The target is a T6SS immunity protein Tdi1 domain-containing protein from Burkholderiales.

Target sequence: MTYVLFHEPQPIERLGCWQRKLPPFTHVAGYSGLGHFFLHNAQTSEFAVCHPFRQAYKSYGVFESVAAFESTVLQDAGFAMYVLRPSHQAAIAERLGALGQDEVYIPRPYPFLGGTEAPESYEKGDFWVFAEIVGMCHGFA

Starting nanobody, numbered sequentially along the chain: QVQLVETGGGLVQPGGSLRLSCTASGFLLKLFETTWYRQAPGKQRELVAVIDRTGRSTNYTDSVRGRFTISRDNTKNMVYLQMNSLKPEDTAVYYCNVEYSDSWGQGTQVTVSS

In silico complex, binder last:
């Protein structure tokens, strides 16, 4: 599985230093195995995906539910190939094993610090800790 | 199976025009912001133009602003780059890309030669 959707969407405050960088989103609906944040505006039902290493999110528009966002965006073949990158995640998993609860694959060093994202450069870590550390590296403190 | 194919390149004289096409197969291009890049021999690949998934927001690198127009037709699963007033400096292989991925197609060669 290349991504996780939370049973209950988590409040944006759990992303710590990111929360002021991600208006108008109020919740985190899930994350990818490579650390993308799936964002939700509970008021408008707008959904977005944040790439953690680029400091930016991309809106995919308004959906009736998380399930509709999943079926339309997360399960799209192009989103899978270009964002979720299942073959890349599988190559990392050959070395590190599958992701457990709240885990993501983390490249060391991060791409914006000179990392290559080669499959051998990854480690496993907690998604929430990863998000906080990356935000601090972007200077969001 | 999932791919982007660039077409429409060719040889033109300075001041001429070309229209490039980016065609997606195996997925819906309308979900994605799409970007044209170009790479001249011996140079780094550079961003040329970007269009959001709806077509309402566009942006361009300064050297092409006013001469190039990026557009999309989501019903045809295509993005276009209309290139007018071409200059020798525009000579490059042109690529389209989604989600700023590191996955690249073959590109299409544009040559502007007097």
């Amino acid at each position: 599985m290349t991504y996780v959707l939370f049973h209950e969407p988590q409040p944006i405050e759990r992303l710590g230093c990111w929360q002021r960088k991600l208006p108008p989103f109020t919740h985190v609906a899930g994350y990818s195995g490579l650390g993308h944040f799936f964002l939700h505006n509970a008021q408008t039902s707008e959904f977005a995906v944040c790439h953690p290493f680029r400091q930016a999110y991309k809106s995919y528009g308004v959906f009736e539910s998380v399930a509709a966002f999943e079926s339309t965006v997360l399960q799209d073949a192009g989103f899978a190939m270009y964002v979720l990158r299942p073959s890349h995640q599988a190559a990392i998993a050959e070395r590190l094993g599958a992701l457990g609860q709240d885990e993501v694959y983390i490249p060391r060093p991060y791409p914006f610090l000179g990392g290559t994202e080669a499959p051998e450069s990854y480690e496993k870590g907690d998604f929430w800790v990863f998000a906080e550390i990356v935000g601090m590296c972007h200077g969001f403190a | 199976q999932v791919q982007l194919v660039e077409t429409g390149g060719g040889l033109v004289q300075p001041g001429g025009s070309l229209r490039l096409s980016c065609t997606a197969s195996g997925f819906l291009l309308k979900l994605f912001e799409t970007t044209w890049y170009r790479q001249a021999p011996g140079k780094q690949r550079e961003l040329v133009a970007v269009i959001d998934r709806t077509g309402r927001s566009t942006n361009y690198t300064d050297s092409v602003r006013g001469r190039f127009t990026i557009s999309r037709d989501n019903t045809k699963n295509m993005v276009y780059l209309q290139m007018n007033s071409l200059k020798p400096e525009d000579t490059a292989v042109y690529y389209c890309n989604v989600e700023y991925s590191d996955s690249w197609g073959q590109g299409t060669q544009v040559t502007v030669s007097s």

All structures and outcomes described here are computational predictions, untested by experiment.

## Trial 1: L31K+S103V

L31K+S103V produces a large predicted loss, and the starting design remains the incumbent. Originally, L31 in the binder's CDR1 loop lies against target D76, and S103 in CDR3 against target Y82. Although lysine could in principle pair with the aspartate, the variant cannot be placed reliably on the target, and neither mutation can be blamed individually.

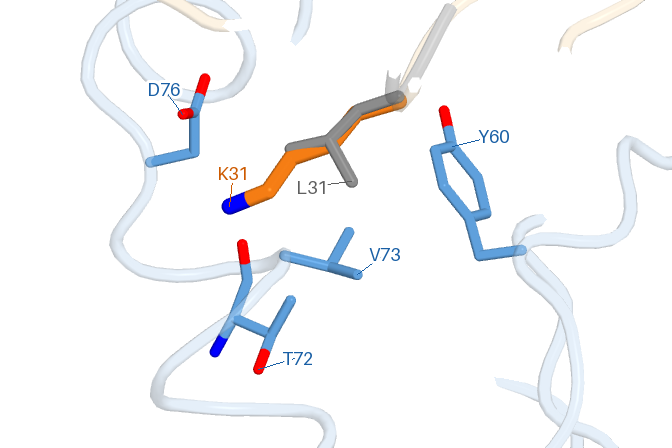
L31K on the earlier pose near target Y60, V73 and D76, with the old side chain gray, the new one orange and target residues blue. Throughout, dashed lines are the polar contacts of just the one model drawn; a bond that most other predictions lack is treated as absent in the text.

## Trial 2: E99D+S101R

The CDR3 pair E99D+S101R is predicted to be beneficial and is carried forward. Binder E99 forms a salt bridge with target K58, touches V83 and hydrogen-bonds through its backbone to R54; the shorter D99 instead rests on target Y82. Binder position 101 exchanges its Y82 contact for a potentially repulsive approach to target R85.

In CDR1, E33 loses its salt bridge to target K58, while L28 gains a backbone hydrogen bond to target D76 and L31 reaches target Y60. These additions may offset the lost charge pairs, but the contacts do not clearly explain the gain.

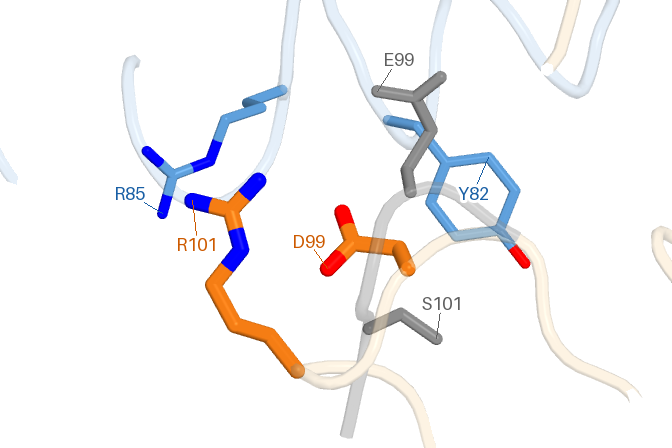
E99D+S101R near target Y82 and R85, with the old binder superimposed on the new pose.

## Trial 3: F27Y+D102E

F27Y+D102E is predicted to be neutral, so the incumbent stands. In CDR1, F27 touches target G78, whereas Y27 also reaches A77 and Y82. In CDR3, the longer E102 gives up the hydrogen bond and packing that D102 has with target Y82. The two effects may cancel, or both may be small.

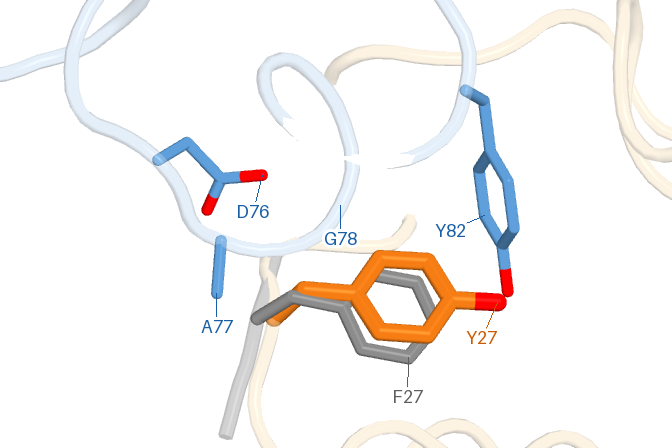
F27Y beside target D76, A77, G78 and Y82.

## Trial 4: Y100W

Y100W is expected to enhance affinity, and the variant becomes the incumbent. Binder Y100, in CDR3, has no persistent partner, but tryptophan contacts target H36, V49, H51, K58 and V83 and hydrogen-bonds to target Y60. The larger indole probably fills this partly hydrophobic site better while supplying a hydrogen-bond donor. Elsewhere, binder R53 engages target Y60, and R101 no longer crowds target R85.

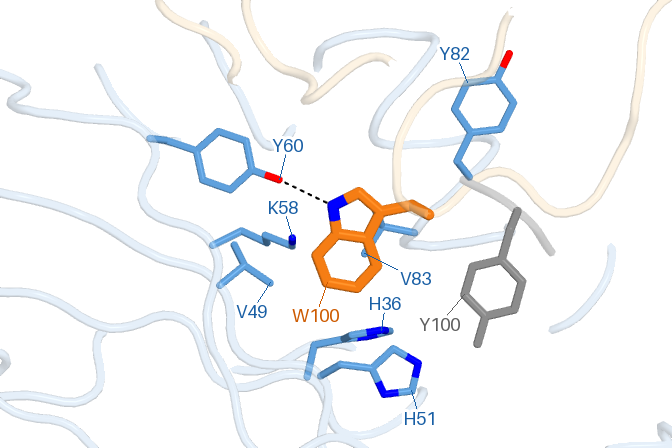
Y100W among target H36, V49, H51, K58, Y60 and V83, with the old binder superimposed on the new pose.

## Trial 5: F32T

A large predicted loss follows from F32T, which is set aside. The ring of binder F32, in CDR1, covers target G78, F79 and Y82, whereas the small, polar threonine makes no lasting contact. Binder W100 picks up G78 and F79, but F27 and V98 both lose target Y82. Reduced packing against this helix plausibly accounts for the loss in this background.

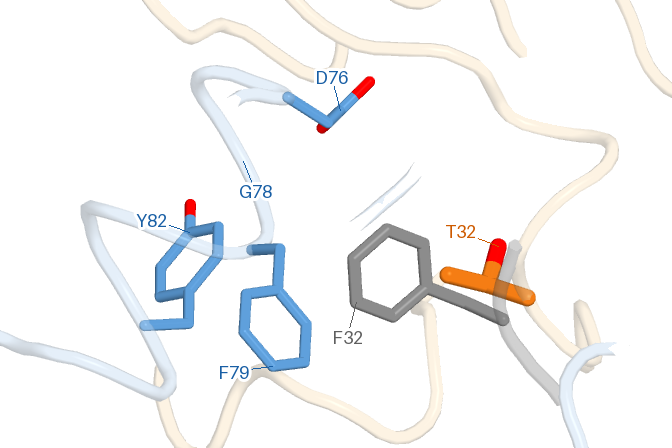
F32T facing target D76, G78, F79 and Y82.

## Trial 6: L31R+R53M

L31R+R53M is expected to hurt substantially, leaving the incumbent in place. Binder L31 sits against target Y60, V73 and D76, while R53 in CDR2 hydrogen-bonds to the backbone of target S59 and Y60. Arginine brings charge to a partly nonpolar patch, and methionine lacks arginine's hydrogen-bond donors. Either could matter, but the variant has no dependable modelled pose.

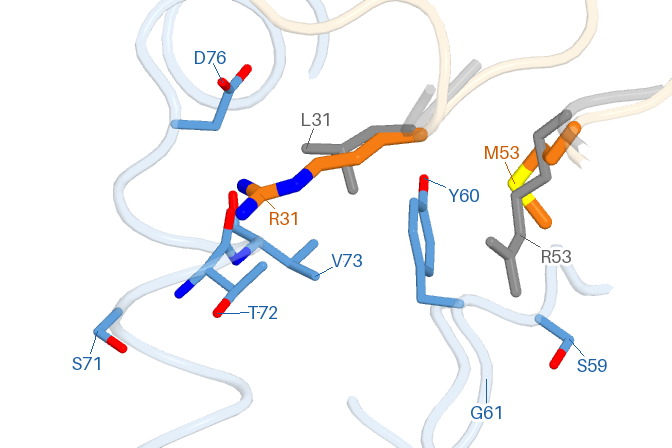
L31R+R53M on the earlier pose near target S59, Y60, V73 and D76.

## Trial 7: F32T+T34V+R53H

F32T+T34V+R53H yields a predicted gain, and all three mutations enter the incumbent. Binder T32 gives up the phenylalanine's packing and only grazes target K58. H53 loses the arginine's backbone partners, and CDR1 position 34 has no stable contact before or after. Meanwhile, binder L31 gains a backbone hydrogen bond to target K58, and W100 extends onto target G78 and F79.

Because F32T alone is predicted to be strongly deleterious, its effect appears to depend on T34V, R53H or both. The new W100 contacts also arise in trial 5, so they cannot by themselves explain the reversal. A resettled CDR1, suggested by the L31 hydrogen bond, is one possibility.

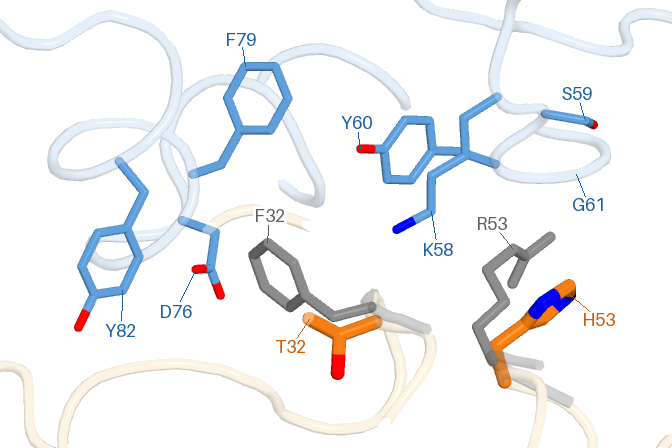
F32T+R53H near target K58, S59, Y60, F79 and Y82.

## Trial 8: R101S

The reversion R101S is predicted to be deleterious, so arginine stays. Both residues at this CDR3 position lie against target Y82, leaving the difference unexplained by contact partners alone. Arginine may offer the ring more surface or a cation–π interaction.

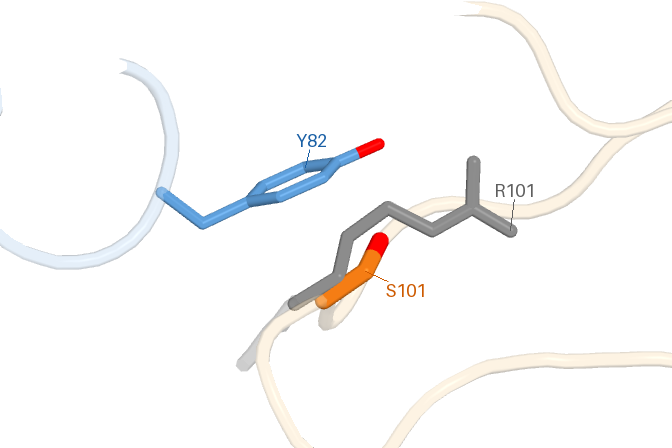
R101S beside target Y82.

## Trial 9: L28F+L31H+R101K

L28F+L31H+R101K is expected to reduce affinity sharply and is discarded. In the incumbent, the backbones of L28 and L31 hydrogen-bond to target D76 and K58, respectively, and R101 leans on target Y82. No trustworthy arrangement emerges for the variant. Rings in place of the leucines may distort CDR1, while lysine keeps the charge of arginine but lacks its flat guanidinium group.

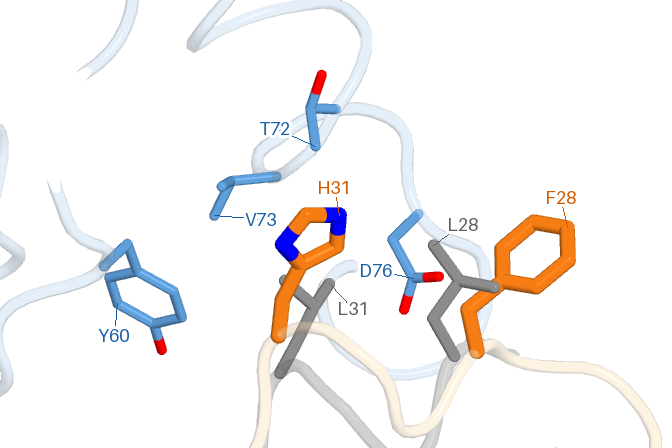
L28F+L31H near target Y60, T72, V73 and D76.

## Trial 10: G26F+L28I

With G26F+L28I, the predicted loss is large and the incumbent is retained. Binder G26 in CDR1 only brushes target A77 and G78, where a phenyl ring may not fit. A β-branched isoleucine at binder position 28 could also disturb the backbone hydrogen bond to target D76. Both explanations are tentative, since the variant's placement is uncertain.

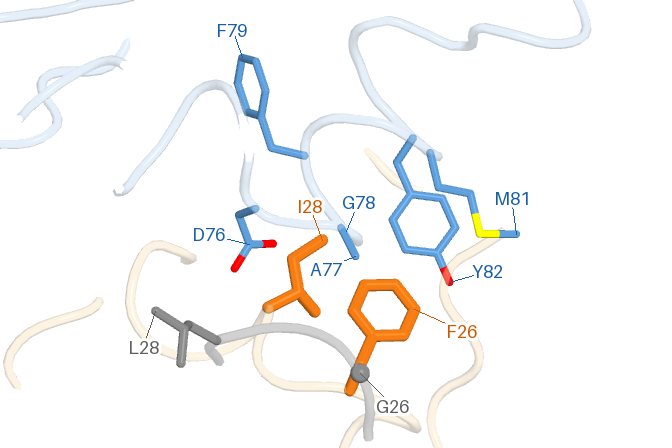
G26F+L28I on the earlier pose beside target D76, A77, G78 and Y82.

## Trial 11: D99Y+W100R

D99Y+W100R is predicted to be strongly deleterious and is not kept. In the incumbent, D99 forms a salt bridge with target K58, while W100 hydrogen-bonds to target Y60 and nestles among Y60, D76, G78, F79, Y82 and V83. The variant's contacts cannot be assigned reliably. Removing the acid and placing a cation in an aromatic site near target K58 plausibly undermines both charge pairing and packing.

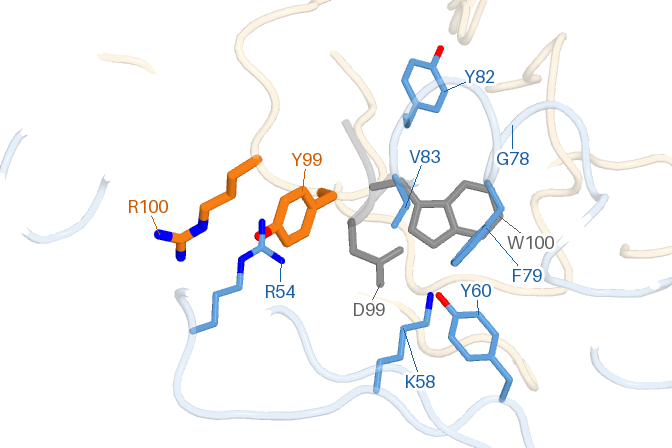
D99Y+W100R on the earlier pose near target K58, Y60, F79, Y82 and V83.

## Trial 12: F27Y

F27Y alone is expected to hurt greatly, so phenylalanine remains. Binder F27 rests on target G78, and adding a hydroxyl leaves the model without a convincing complex. The same mutation is tolerated alongside D102E in trial 3, so the penalty seems to depend on the surrounding sequence. The contacts do not reveal why.

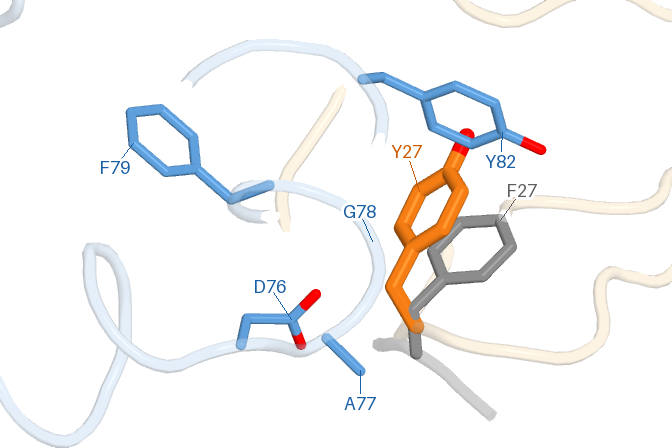
F27Y on the earlier pose near target A77, G78, F79 and Y82.

## Trial 13: G26L+F27V+L31I

The CDR1 combination G26L+F27V+L31I brings a large predicted loss, and the incumbent is unchanged. It adds bulk beside target A77, removes the ring on G78 and alters the branching of the side chain facing Y60, V73 and D76. Any of these could spoil the loop's fit, but the variant's binding geometry is unresolved.

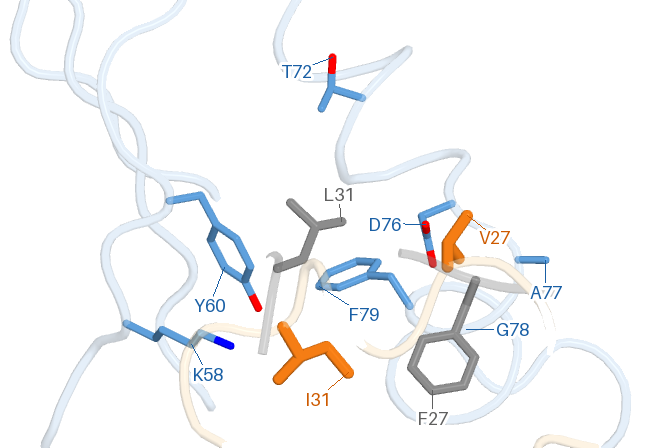
F27V+L31I on the earlier pose near target K58, Y60, D76 and G78.

## Trial 14: L28Y+D99F

L28Y+D99F is expected to reduce affinity markedly and is rejected, with no reliable pose to inspect. Phenylalanine cannot reproduce the salt bridge from binder D99 to target K58, and tyrosine may shift the L28 backbone away from target D76. As in trial 11, the acid is removed alongside another mutation, so its own contribution is unknown.

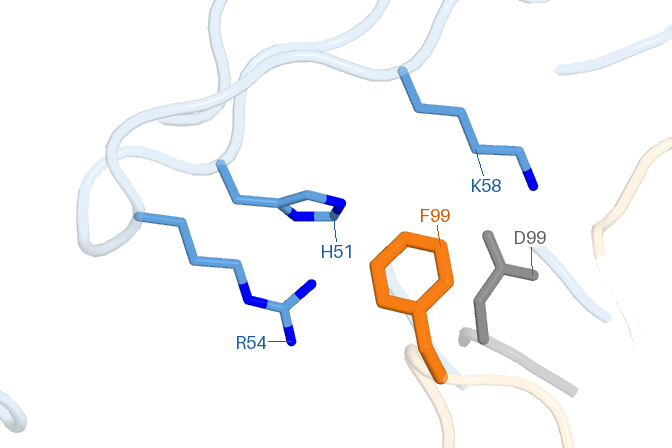
D99F on the earlier pose beside target H51, R54 and K58.

## Trial 15: F27L+L31I+W100M

F27L+L31I+W100M is predicted to be highly deleterious, and the incumbent holds. All three positions stay hydrophobic, yet the variant finds no well-defined position on the target. Methionine lacks the broad face and donor with which binder W100 engages target Y60, and the CDR1 mutations reshape the side chains meeting target G78 and V73. Hydrophobicity without matching shape therefore seems insufficient.

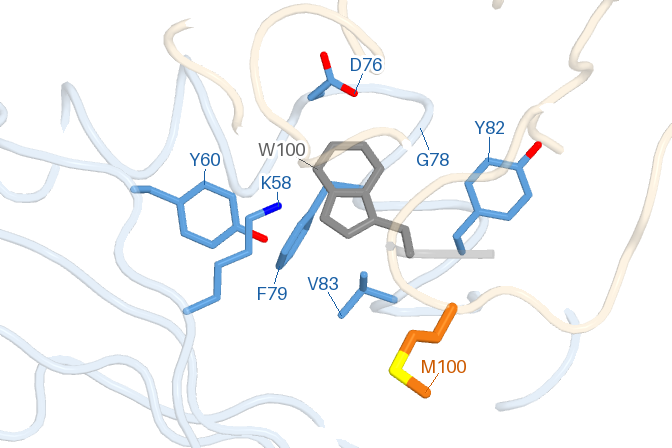
W100M on the earlier pose among target Y60, G78, F79, Y82 and V83.

## The resulting design

The best design comes from trial 7. It carries F32T+T34V+R53H+E99D+Y100W+S101R, has a confidently modelled interface and represents a large predicted gain over the start.

Final sequence: QVQLVETGGGLVQPGGSLRLSCTASGFLLKLTEVTWYRQAPGKQRELVAVIDHTGRSTNYTDSVRGRFTISRDNTKNMVYLQMNSLKPEDTAVYYCNVDWRDSWGQGTQVTVSS

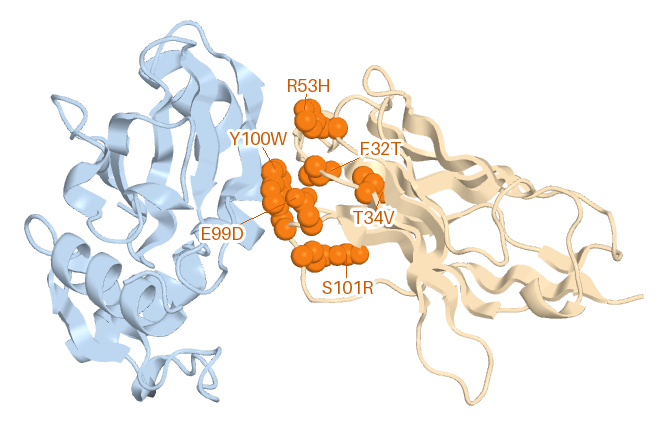
The final complex, with the target pale blue, the binder pale orange and side chains that differ from the start as orange spheres.

The predictions favor a binder that spans the target's strand residues K58 and Y60 and the largely helical stretch from V73 to V83. In CDR3, they favor tryptophan at 100, to pack between these elements and hydrogen-bond to target Y60, and arginine over serine at 101, against target Y82. Single mutations support both choices. Aspartate at 99, opposite target K58, is supported only by combined mutations.

In CDR1, the favored residues are phenylalanine at 27, on target G78, and, less certainly, leucines at 28 and 31, whose backbones bond to target D76 and K58. Binder L31 also covers target Y60 and V73, while the unvaried framework residue V2 lies along target A77, G78, M81 and Y82. The predictions disfavor F32T without its accompanying mutations, as well as every tested combination that enlarges binder G26, replaces L28 or L31, puts an aromatic residue at 99 or removes W100.